Changing an antibody Fv against a DUF3253 domain-containing protein

Target, a DUF3253 domain-containing protein: MSERDDRIEIENAVSPGHRQRVDRAKYTAMRDALLAVLPAAPPGLSVAEAKDALLPGLPEALFPGGAKAGWWLKAVQLDLEAKGTIERAPGKPVRLFKRPPR

Starting heavy and light chains, each numbered sequentially: VH: QITLKESGPTLVKPTQTLTLTCTVSGFSLADYDLNWIRQPPGKALEWLGVIDDEDDTNYNAAFMSRLTITKDNSKNQVVLTMNNMDPVDTATYYCARQGDDDLGRSLDYWGQGTLVTVSS VL: DIQMTQSPSSLSASVGDRVTITCKASQDLENDLAWYQQKPGKAPKLLIYDASKRLTGVPDRFSGSGYGTDFTFTISSLQPEDIATYFCQQTLTPFLTFGQGTKLEIK

Predicted complex (target, then binder):
């Protein structure tokens, strides 16, 4: 796998301007799993609800026993929020939903 | 059983480069993230940066132009390099391990710290 | 960056007192907050993670609560060995930030 193909650059909604390079395969698997469970309209799922819902769909080879799923969920969440792909609903707890494409 | 220990010079002159080594035991650097944090005398803790289990790094923006963190898993060592030291960089420097996933990014084990004084 | 503000900056209490320290975050952390104890001349020690969960071996008198931006750390009955600086840390992002600390002294 080429170095370019092996990593992806992500943003962070709570730290604008910061960029981080992460494993592409793990990021992509978590992103796809999260987007598969999030509703397309507010209020969406809490982060805890989303984690519970996506865990069964995570590839075991990339997340053995669900290891590090919490870290990857937070990384993907903050990147997708920075990019406008998902959004927070008002209120507590934080709830996430997919923003419709423009 | 889990230990971290910072080693390196305790006195550095202004403009010189600081190199500190964190030697770990009781866990694998291939499995855990390692952070560097400093504490100027009588002041708050300042996070410097982290190197994760896959060798990717994140740095505090205030230091990123002069800060490099590297590691060697086979030697159980993480190395902090900080260029162009200034007297305001006088602090105790700690390395600390990020705990398991259920601990979030909490730092569950710390080294004892090493005081680095920057003066002429 | 996420700013962490502790209050008070210092306090003095008697053995047996209930002590409360607060931490406020500039962004919603949900429950991603930790509390540390740092005795003079020593490295910090993790006490509380996920806002309210005690690390194994931490005495029951230490507790934490809160969600979102407002968090509280409590010592239910102060002991002489609890003299330390206590500080919070957000655990949400890899760009770690700490509260400025609360110095606790015994009267």
């Amino acid at each position: 796998m080429s170095e370019r193909d092996d990593r992806i650059e992500i943003e962070n909604a709570v730290s604008p301007g910061h960029r981080q390079r992460v494993d592409r395969a793990k990021y992509t698997a978590m992103r796809d799993a999260l987007l598969a469970v999030l509703p397309a309209a507010p209020p969406g799922l809490s982060v805890a609800e989303a984690k519970d819902a996506l865990l069964p769909g995570l590839p075991e080879a990339l997340f053995p026993g669900g290891a590090k799923a919490g870290w990857w969920l937070k990384a993907v969440q903050l990147d997708l929020e920075a990019k406008g792909t998902i959004e927070r609903a008002p209120g507590k707890p934080v709830r996430l939903f997919k923003r419709p494409p423009r | 059983q889990i230990t971290l220990k910072e080693s390196g010079p305790t006195l550095v002159k202004p403009t010189q480069t600081l190199t500190l080594t964190c030697t770990v035991s009781g866990f694998s650097l291939a499995d855990y993230d390692l952070n560097w944090i400093r504490q100027p005398p009588g002041k708050a803790l300042e996070w410097l940066g982290v190197i994760d289990d896959e060798d990717d790094t994140n740095y505090n923006a205030a230091f990123m132009s002069r800060l490099t963190i590297t590691k060697d898993n086979s030697k159980n060592q993480v190395v902090l390099t900080m260029n162009n030291m200034d007297p305001v960089d006088t602090a105790t420097y700690y390395c600390a391990r990020q705990g398991d996933d259920d601990l979030g990014r909490s730092l569950d084990y710390w080294g004892q710290g090493t005081l680095v004084t920057v003066s002429s | 960056d996420i700013q962490m503000t502790q209050s008070p900056s210092s306090l003095s209490a008697s053995v047996g007192d209930r002590v409360t320290i607060t931490c406020k975050a500039s962004q919603d952390l949900e429950n991603d907050l930790a509390w540390y104890q740092q005795k003079p001349g020593k490295a910090p020690k993790l006490l509380i993670y996920d806002a309210s969960k005690r690390l194994t071996g931490v005495p029951d008198r230490f507790s934490g609560s809160g969600y979102g931006t407002d968090f509280t750390f409590t010592i239910s009955s102060l002991q002489p060995e609890d003299i330390a600086t206590y500080f919070c840390q957000q655990t949400l992002t890899p760009f770690l930030t700490f509260g400025q600390g609360t110095k606790l002294e015994i009267k």

All structures and binding effects described here are predicted by a model, and none is an experimental measurement.

1. Heavy aspartate 56 changes to arginine, and heavy arginine 105 to tryptophan. In the starting design, which is the current lead, Asp56 forms a salt bridge with target Arg7, and Arg105 rests against target Trp71. Once these changes are introduced, the antibody is predicted to become a far weaker binder. It cannot be placed reliably on the target, so its contacts are unknown. Repulsion between heavy Arg56 and target Arg7 is plausible, but either change could be responsible.

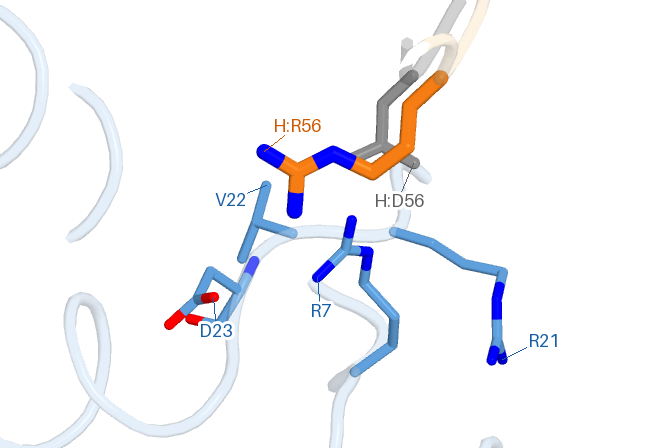
Heavy aspartate 56 to arginine, overlaid on the earlier design's pose, with the old side chain gray, the new one orange, and target Arg7, Arg21, Val22 and Asp23 blue. The close-ups each come from a single predicted structure, whose polar contacts are dashed; the text counts only contacts that most of the models share.

2. Heavy alanine 30, which has no consistent contact with the target, changes to threonine. For this variant, the modelled interface binds about as before, and the current lead stays. Thr30 finds no steady partner either, which probably explains why its added hydroxyl makes little difference.

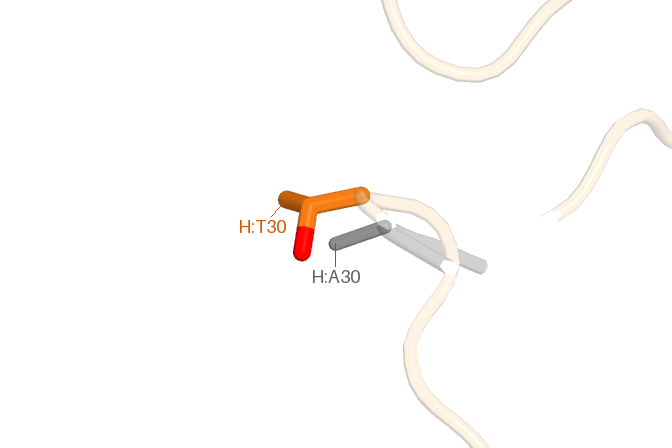
Heavy alanine 30 to threonine, with no target residue near enough to show.

3. Heavy aspartate 53 changes to serine, and heavy aspartate 101 to glycine. Asp53 pairs with the charge of target Lys68, while Asp101 lies against that lysine and hydrogen-bonds to the backbone of target Trp71. One would expect this variant to bind far more weakly than the current lead. No reliable binding arrangement emerges. Removing both carboxylates probably strips away a polar anchor, though their separate contributions are unknown.

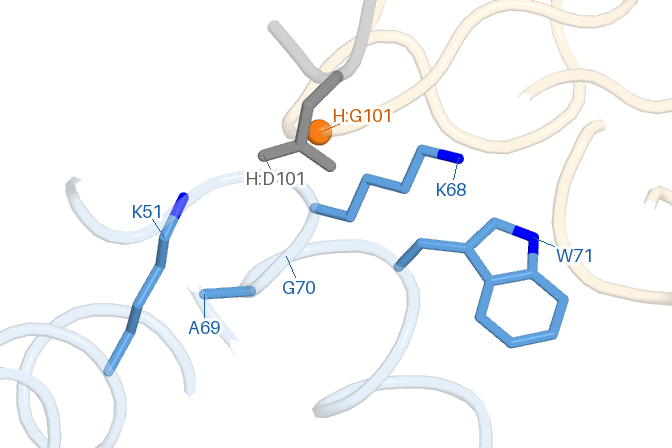
Heavy aspartate 101 to glycine, with target Lys51, Lys68, Gly70 and Trp71.

4. Heavy arginine 105, which leans on target Trp71, changes to tyrosine. With this change, predicted binding becomes neither tighter nor weaker, and the current lead stays. Tyr105 keeps the contact with Trp71 and adds a hydrogen bond to it. That bond may merely replace one with water, bringing little net gain.

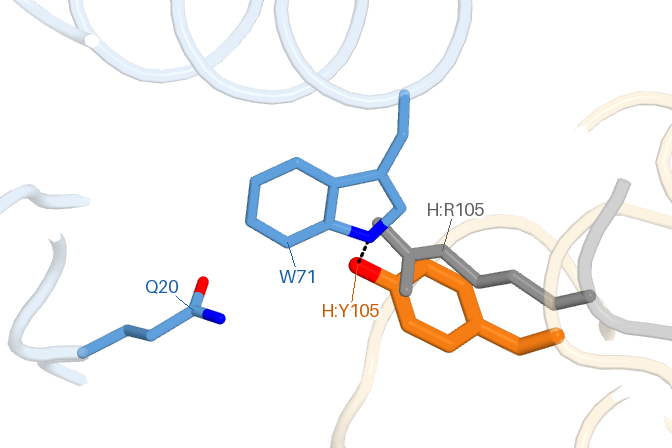
Heavy arginine 105 to tyrosine, with target Gln20 and Trp71.

5. Heavy aspartate 31 changes to glutamate, and light leucine 92 to isoleucine. Asp31 only grazes target Lys68, and Leu92 sits against target Lys74. For this variant, the interface is predicted to bind far better, and it becomes the current lead. Light Ile92 contacts target Val14, Lys74 and Leu78, and the backbone of heavy Glu31 hydrogen-bonds to target Lys68. Heavy Asp101 also gains a salt bridge with target Lys51. Isoleucine branches nearer the backbone than leucine and may fit this largely nonpolar patch better, but this variant alone cannot assign the credit.

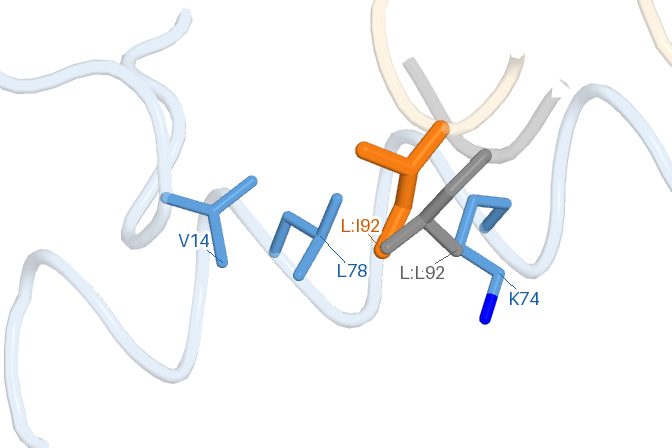
Light leucine 92 to isoleucine, with target Val14, Lys74 and Leu78.

6. Heavy tyrosine 32 changes to histidine, and heavy aspartate 56 to leucine. Tyr32 brushes target Lys68, while Asp56 lies along target Arg7 in a salt bridge. One would expect this variant to bind more weakly than the current lead. His32 remains marginal, Leu56 touches target Arg7 and Val22, and light Phe95 picks up target Gln20. A nonpolar leucine may suit these charged surroundings poorly, or Tyr32 may support its own loop; the effects cannot be separated.

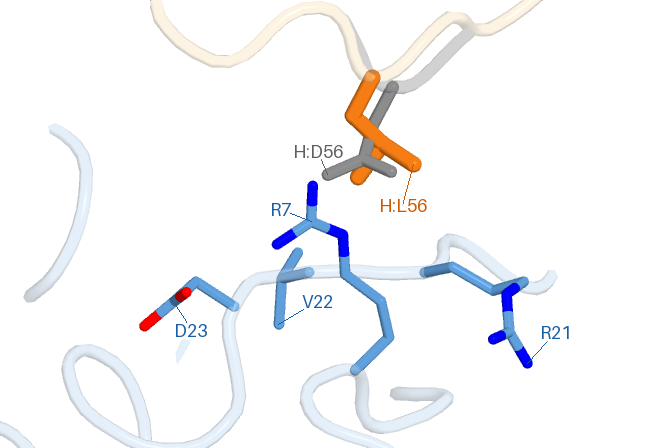
Heavy aspartate 56 to leucine, with target Arg7, Arg21, Val22 and Asp23.

7. Heavy aspartate 56 changes to tyrosine, and heavy aspartate 101 to methionine. Asp56 pairs with target Arg7. Asp101 pairs with target Lys51, touches Lys68 and hydrogen-bonds to the target backbone at Gly70 and Trp71. Once both changes are made, the antibody becomes a far weaker binder in the model. Tyr56 rests on target Arg4 and Arg7, and Met101 shifts to target Gly66 and Ala67. Methionine cannot reproduce the carboxylate's grip on the backbone, a likely cost, although Tyr56 may contribute.

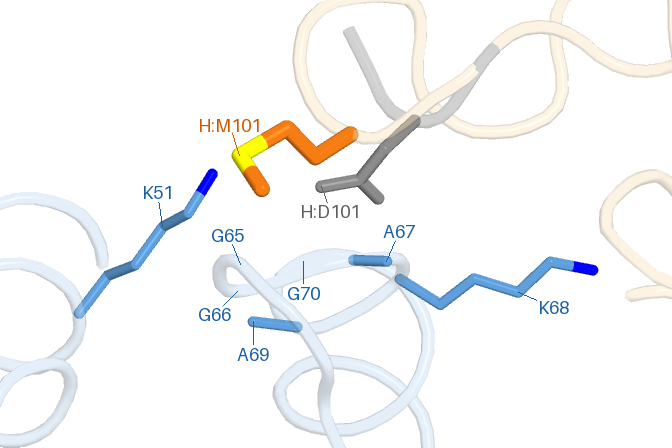
Heavy aspartate 101 to methionine, with target Lys51 and Gly65 through Gly70.

8. Light aspartate 32, salt-bridged to target Lys74, changes to isoleucine. For this variant, the computed interface binds much the same, and the change is not kept. Ile32 still touches Lys74. Heavy Asp101 lets go of target Lys51, Lys68 and the Gly70 backbone, while heavy Asp102 takes over the Lys51 bridge. Nonpolar contact and this exchange may offset the losses.

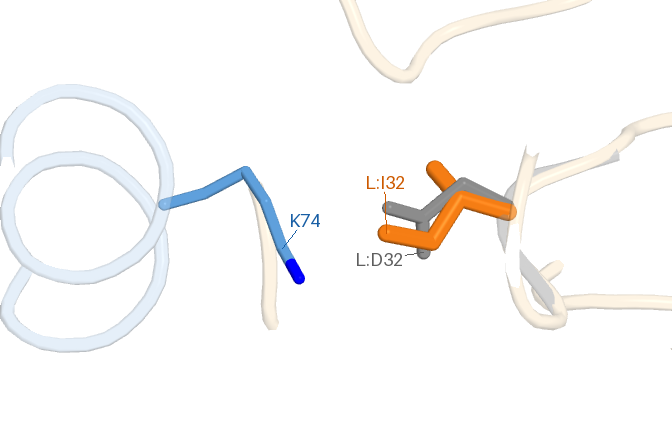
Light aspartate 32 to isoleucine, with target Lys74.

9. Heavy glutamate 31, whose backbone hydrogen-bonds to target Lys68, changes back to aspartate. One would expect this variant to bind about as tightly as the current lead, which keeps Glu31. Asp31 makes the same backbone bond, so side-chain length seems unimportant here. This points to light Ile92 as the source of the gain in variant 5.

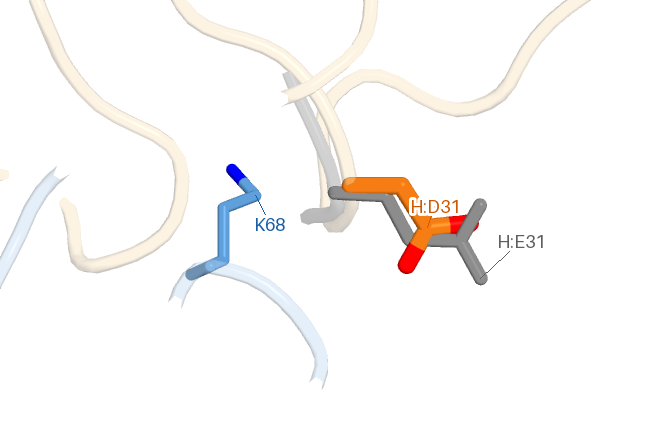
Heavy glutamate 31 to aspartate, with target Lys68.

10. Heavy alanine 30 changes to threonine, and heavy aspartate 56 to glycine. Ala30 has no steady target partner, while Asp56 bridges to target Arg7. Once these changes are introduced, predicted binding is neither tighter nor weaker, and neither is kept. Thr30 remains unengaged and Gly56 hardly reaches Arg7, but heavy Glu54 now forms a salt bridge with that arginine. A neighbouring acid apparently can cover for Asp56.

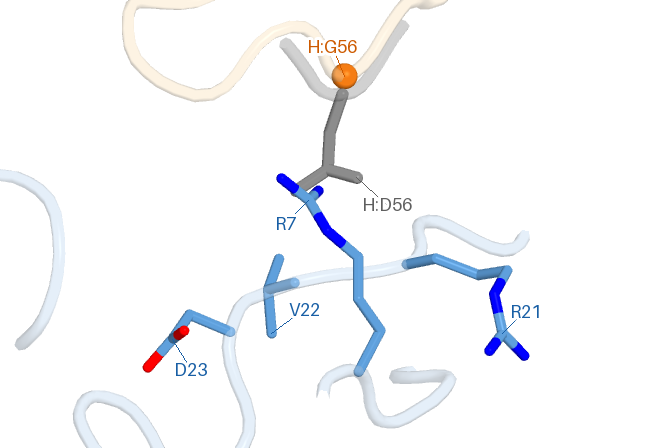
Heavy aspartate 56 to glycine, with target Arg7, Arg21, Val22 and Asp23.

11. Light glutamine 27, which rests against target Val14, changes to tyrosine. For this variant, the interface is predicted to bind worse. Tyr27 still touches Val14, while heavy Asp101 loses its salt bridge with target Lys51. The local contacts do not explain the decline.

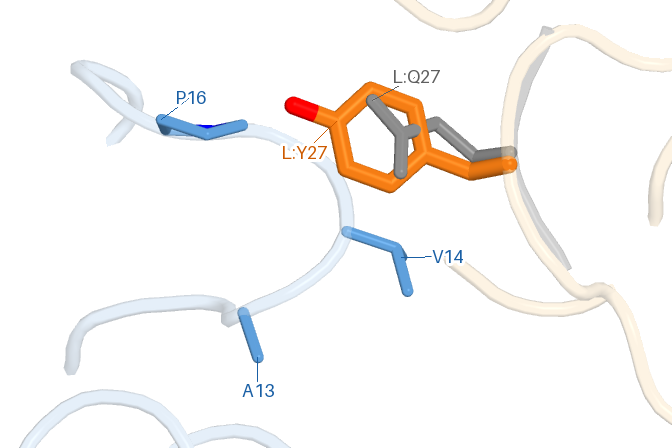
Light glutamine 27 to tyrosine, with target Ala13, Val14 and Pro16.

12. Heavy aspartate 33, in only glancing contact with target Lys68, changes to proline. One would expect this variant to bind more tightly, and it becomes the current lead, retaining heavy Glu31 and light Ile92. Pro33 settles against target Trp71, and heavy Gln98 joins it there, although heavy Glu31 loses its backbone bond to target Lys68. Proline's nonpolar ring probably suits the tryptophan better than a carboxylate does, and it may also steady the loop.

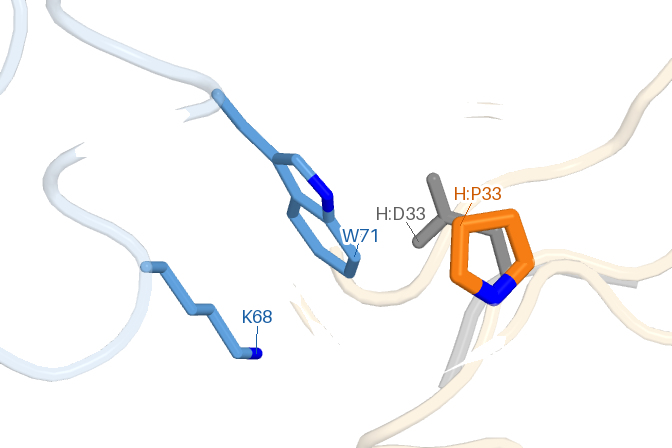
Heavy aspartate 33 to proline, with target Lys68 and Trp71.

13. Heavy glutamine 98 changes to valine, and heavy aspartate 101 to glutamate. Gln98 touches target Trp71; Asp101 nestles against target Lys68, Gly70 and Trp71, hydrogen-bonding to the latter two. With both changes, the modelled antibody becomes neither a tighter nor a weaker binder, and the current lead stays. Val98 keeps the Trp71 contact, while Glu101 pairs with target Lys51 and bonds to the backbone of Lys68 and Gly70. The longer acid seems able to fill a similar anchoring role.

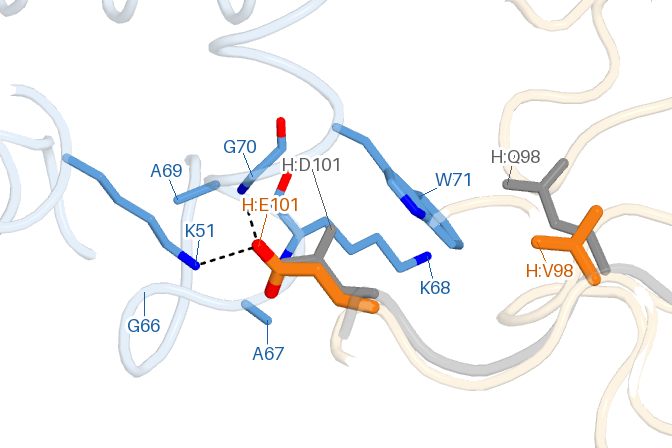
Heavy aspartate 101 to glutamate and glutamine 98 to valine, with target Lys51, Lys68, Gly70 and Trp71.

14. Light glutamate 30 changes to leucine. On the target, Glu30 forms salt bridges with Lys74 and Arg88, hydrogen-bonds to Gln77, touches Val94 and sits near the like-charged Glu81. For this variant, the computed interface binds worse. Leu30 only rests on Arg88 and Val94, and heavy Asp101 loses some of its hold on target Trp71. The lost polar bonds probably outweigh any relief from repulsion by Glu81.

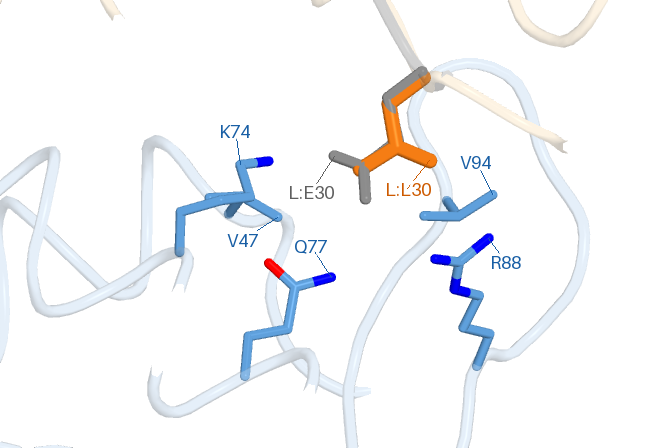
Light glutamate 30 to leucine, with target Val47, Lys74, Gln77, Arg88 and Val94.

15. Heavy glutamate 31 changes to aspartate, and light isoleucine 92 to leucine. Glu31 skims target Lys68 and Trp71, while Ile92 fits against target Val14, Lys74 and Leu78. One would expect this variant to bind far more weakly than the current lead. Asp31 stays peripheral, and heavy Asp101 loses a hydrogen bond to target Trp71. Leu92 touches the same residues as Ile92, so its partners alone do not explain the drop. Since Asp31 is harmless in variant 9, the shape of leucine is the likelier cause.

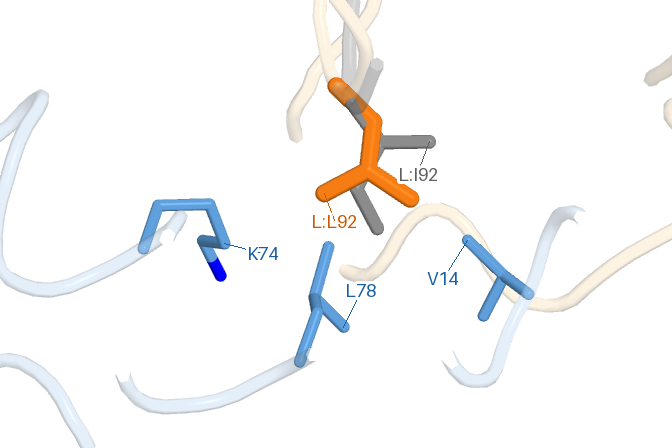
Light isoleucine 92 to leucine, with target Val14, Lys74 and Leu78.

16. Heavy asparagine 58, which scarcely reaches target Gln20, changes to aspartate. Once this change is introduced, predicted binding is essentially unchanged, and the current lead stays. Asp58 hydrogen-bonds to Gln20, but the cost of drawing a charged group away from water may cancel the benefit.

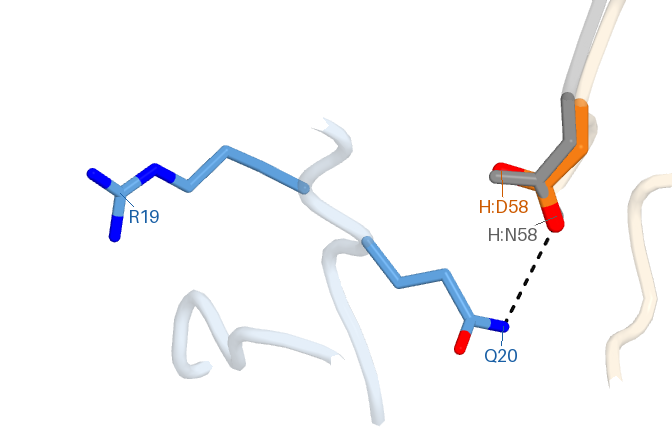
Heavy asparagine 58 to aspartate, with target Arg19 and Gln20.

17. Heavy proline 33 changes to alanine, and light isoleucine 92 to valine. Pro33 lies against target Trp71, and Ile92 against target Val14, Lys74 and Leu78. For this variant, the interface is predicted to bind worse. Ala33 has no consistent target contact, Val92 reaches only Val14, and heavy Asp101 loosens its hold on target Trp71. Both smaller side chains probably leave space unfilled, though their shares of the loss are unknown.

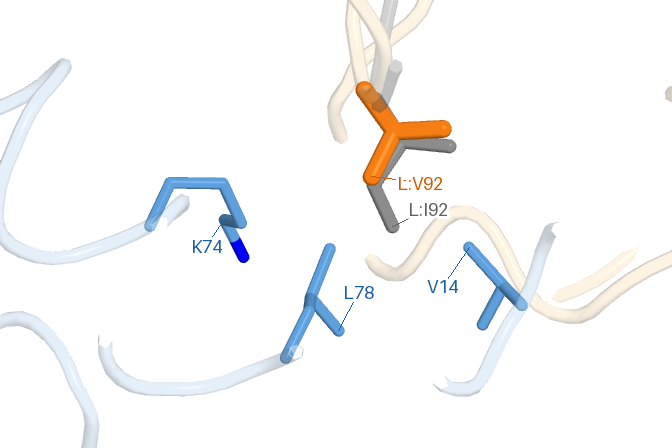
Light isoleucine 92 to valine, with target Val14, Lys74 and Leu78.

18. Heavy glutamate 31 changes to glutamine, and light isoleucine 92 to leucine. Glu31 lies at the fringe of target Lys68 and Trp71, and Ile92 meets target Val14, Lys74 and Leu78. One would expect this variant to bind far more weakly than the current lead. Both new residues keep those partners, but heavy Asp101 again loses a hydrogen bond to target Trp71. Leu92 is the change shared with variant 15, which strengthens the inference that branching matters here.

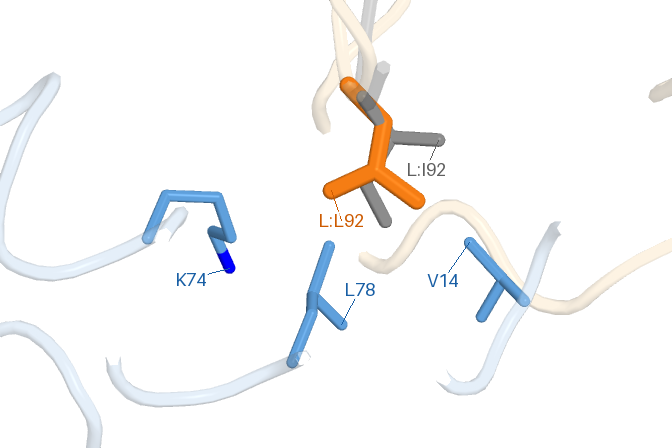
Light isoleucine 92 to leucine, beside target Val14, Lys74 and Leu78.

The best design overall is variant 12, which is predicted to bind far more tightly than the start, with a confidently modelled interface. It carries heavy aspartate 31 to glutamate, heavy aspartate 33 to proline and light leucine 92 to isoleucine.

Final sequences: VH: QITLKESGPTLVKPTQTLTLTCTVSGFSLAEYPLNWIRQPPGKALEWLGVIDDEDDTNYNAAFMSRLTITKDNSKNQVVLTMNNMDPVDTATYYCARQGDDDLGRSLDYWGQGTLVTVSS VL: DIQMTQSPSSLSASVGDRVTITCKASQDLENDLAWYQQKPGKAPKLLIYDASKRLTGVPDRFSGSGYGTDFTFTISSLQPEDIATYFCQQTITPFLTFGQGTKLEIK

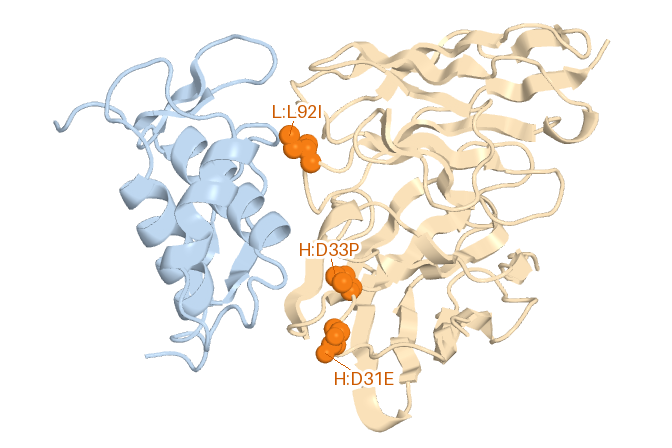
The whole final complex, with the target pale blue, the antibody pale orange and side chains that differ from the start as orange spheres.

The predictions favor a binder that combines closely fitted nonpolar contacts with acids facing the target's basic residues. At light 92, they favor isoleucine against target Val14, Lys74 and Leu78. At heavy 33, they favor proline against target Trp71, which heavy Gln98 also touches.

Among the acids, light Glu30 has the most direct support, pairing with target Lys74 and Arg88. An aspartate or glutamate at heavy 101, gripping the target backbone around Gly70, also appears favored, as does heavy Asp53 opposite target Lys68, though that evidence comes from paired changes. Target Arg7 seems satisfied by an acid at either heavy 54 or heavy 56. Heavy 30, 31 and 58 and light 32 each tolerate a substitution without predicted gain.

The predictions argue against leucine at light 92 or light 30, tyrosine at light 27, and shrinking heavy 33 and light 92 together. Variants that remove the acid at heavy 101, or put arginine, leucine or tyrosine at heavy 56, also fare poorly, although each includes a second change. An extra hydrogen bond alone, as at heavy 58 or 105, brings no predicted benefit; the gains appear to come from better-fitting nonpolar side chains.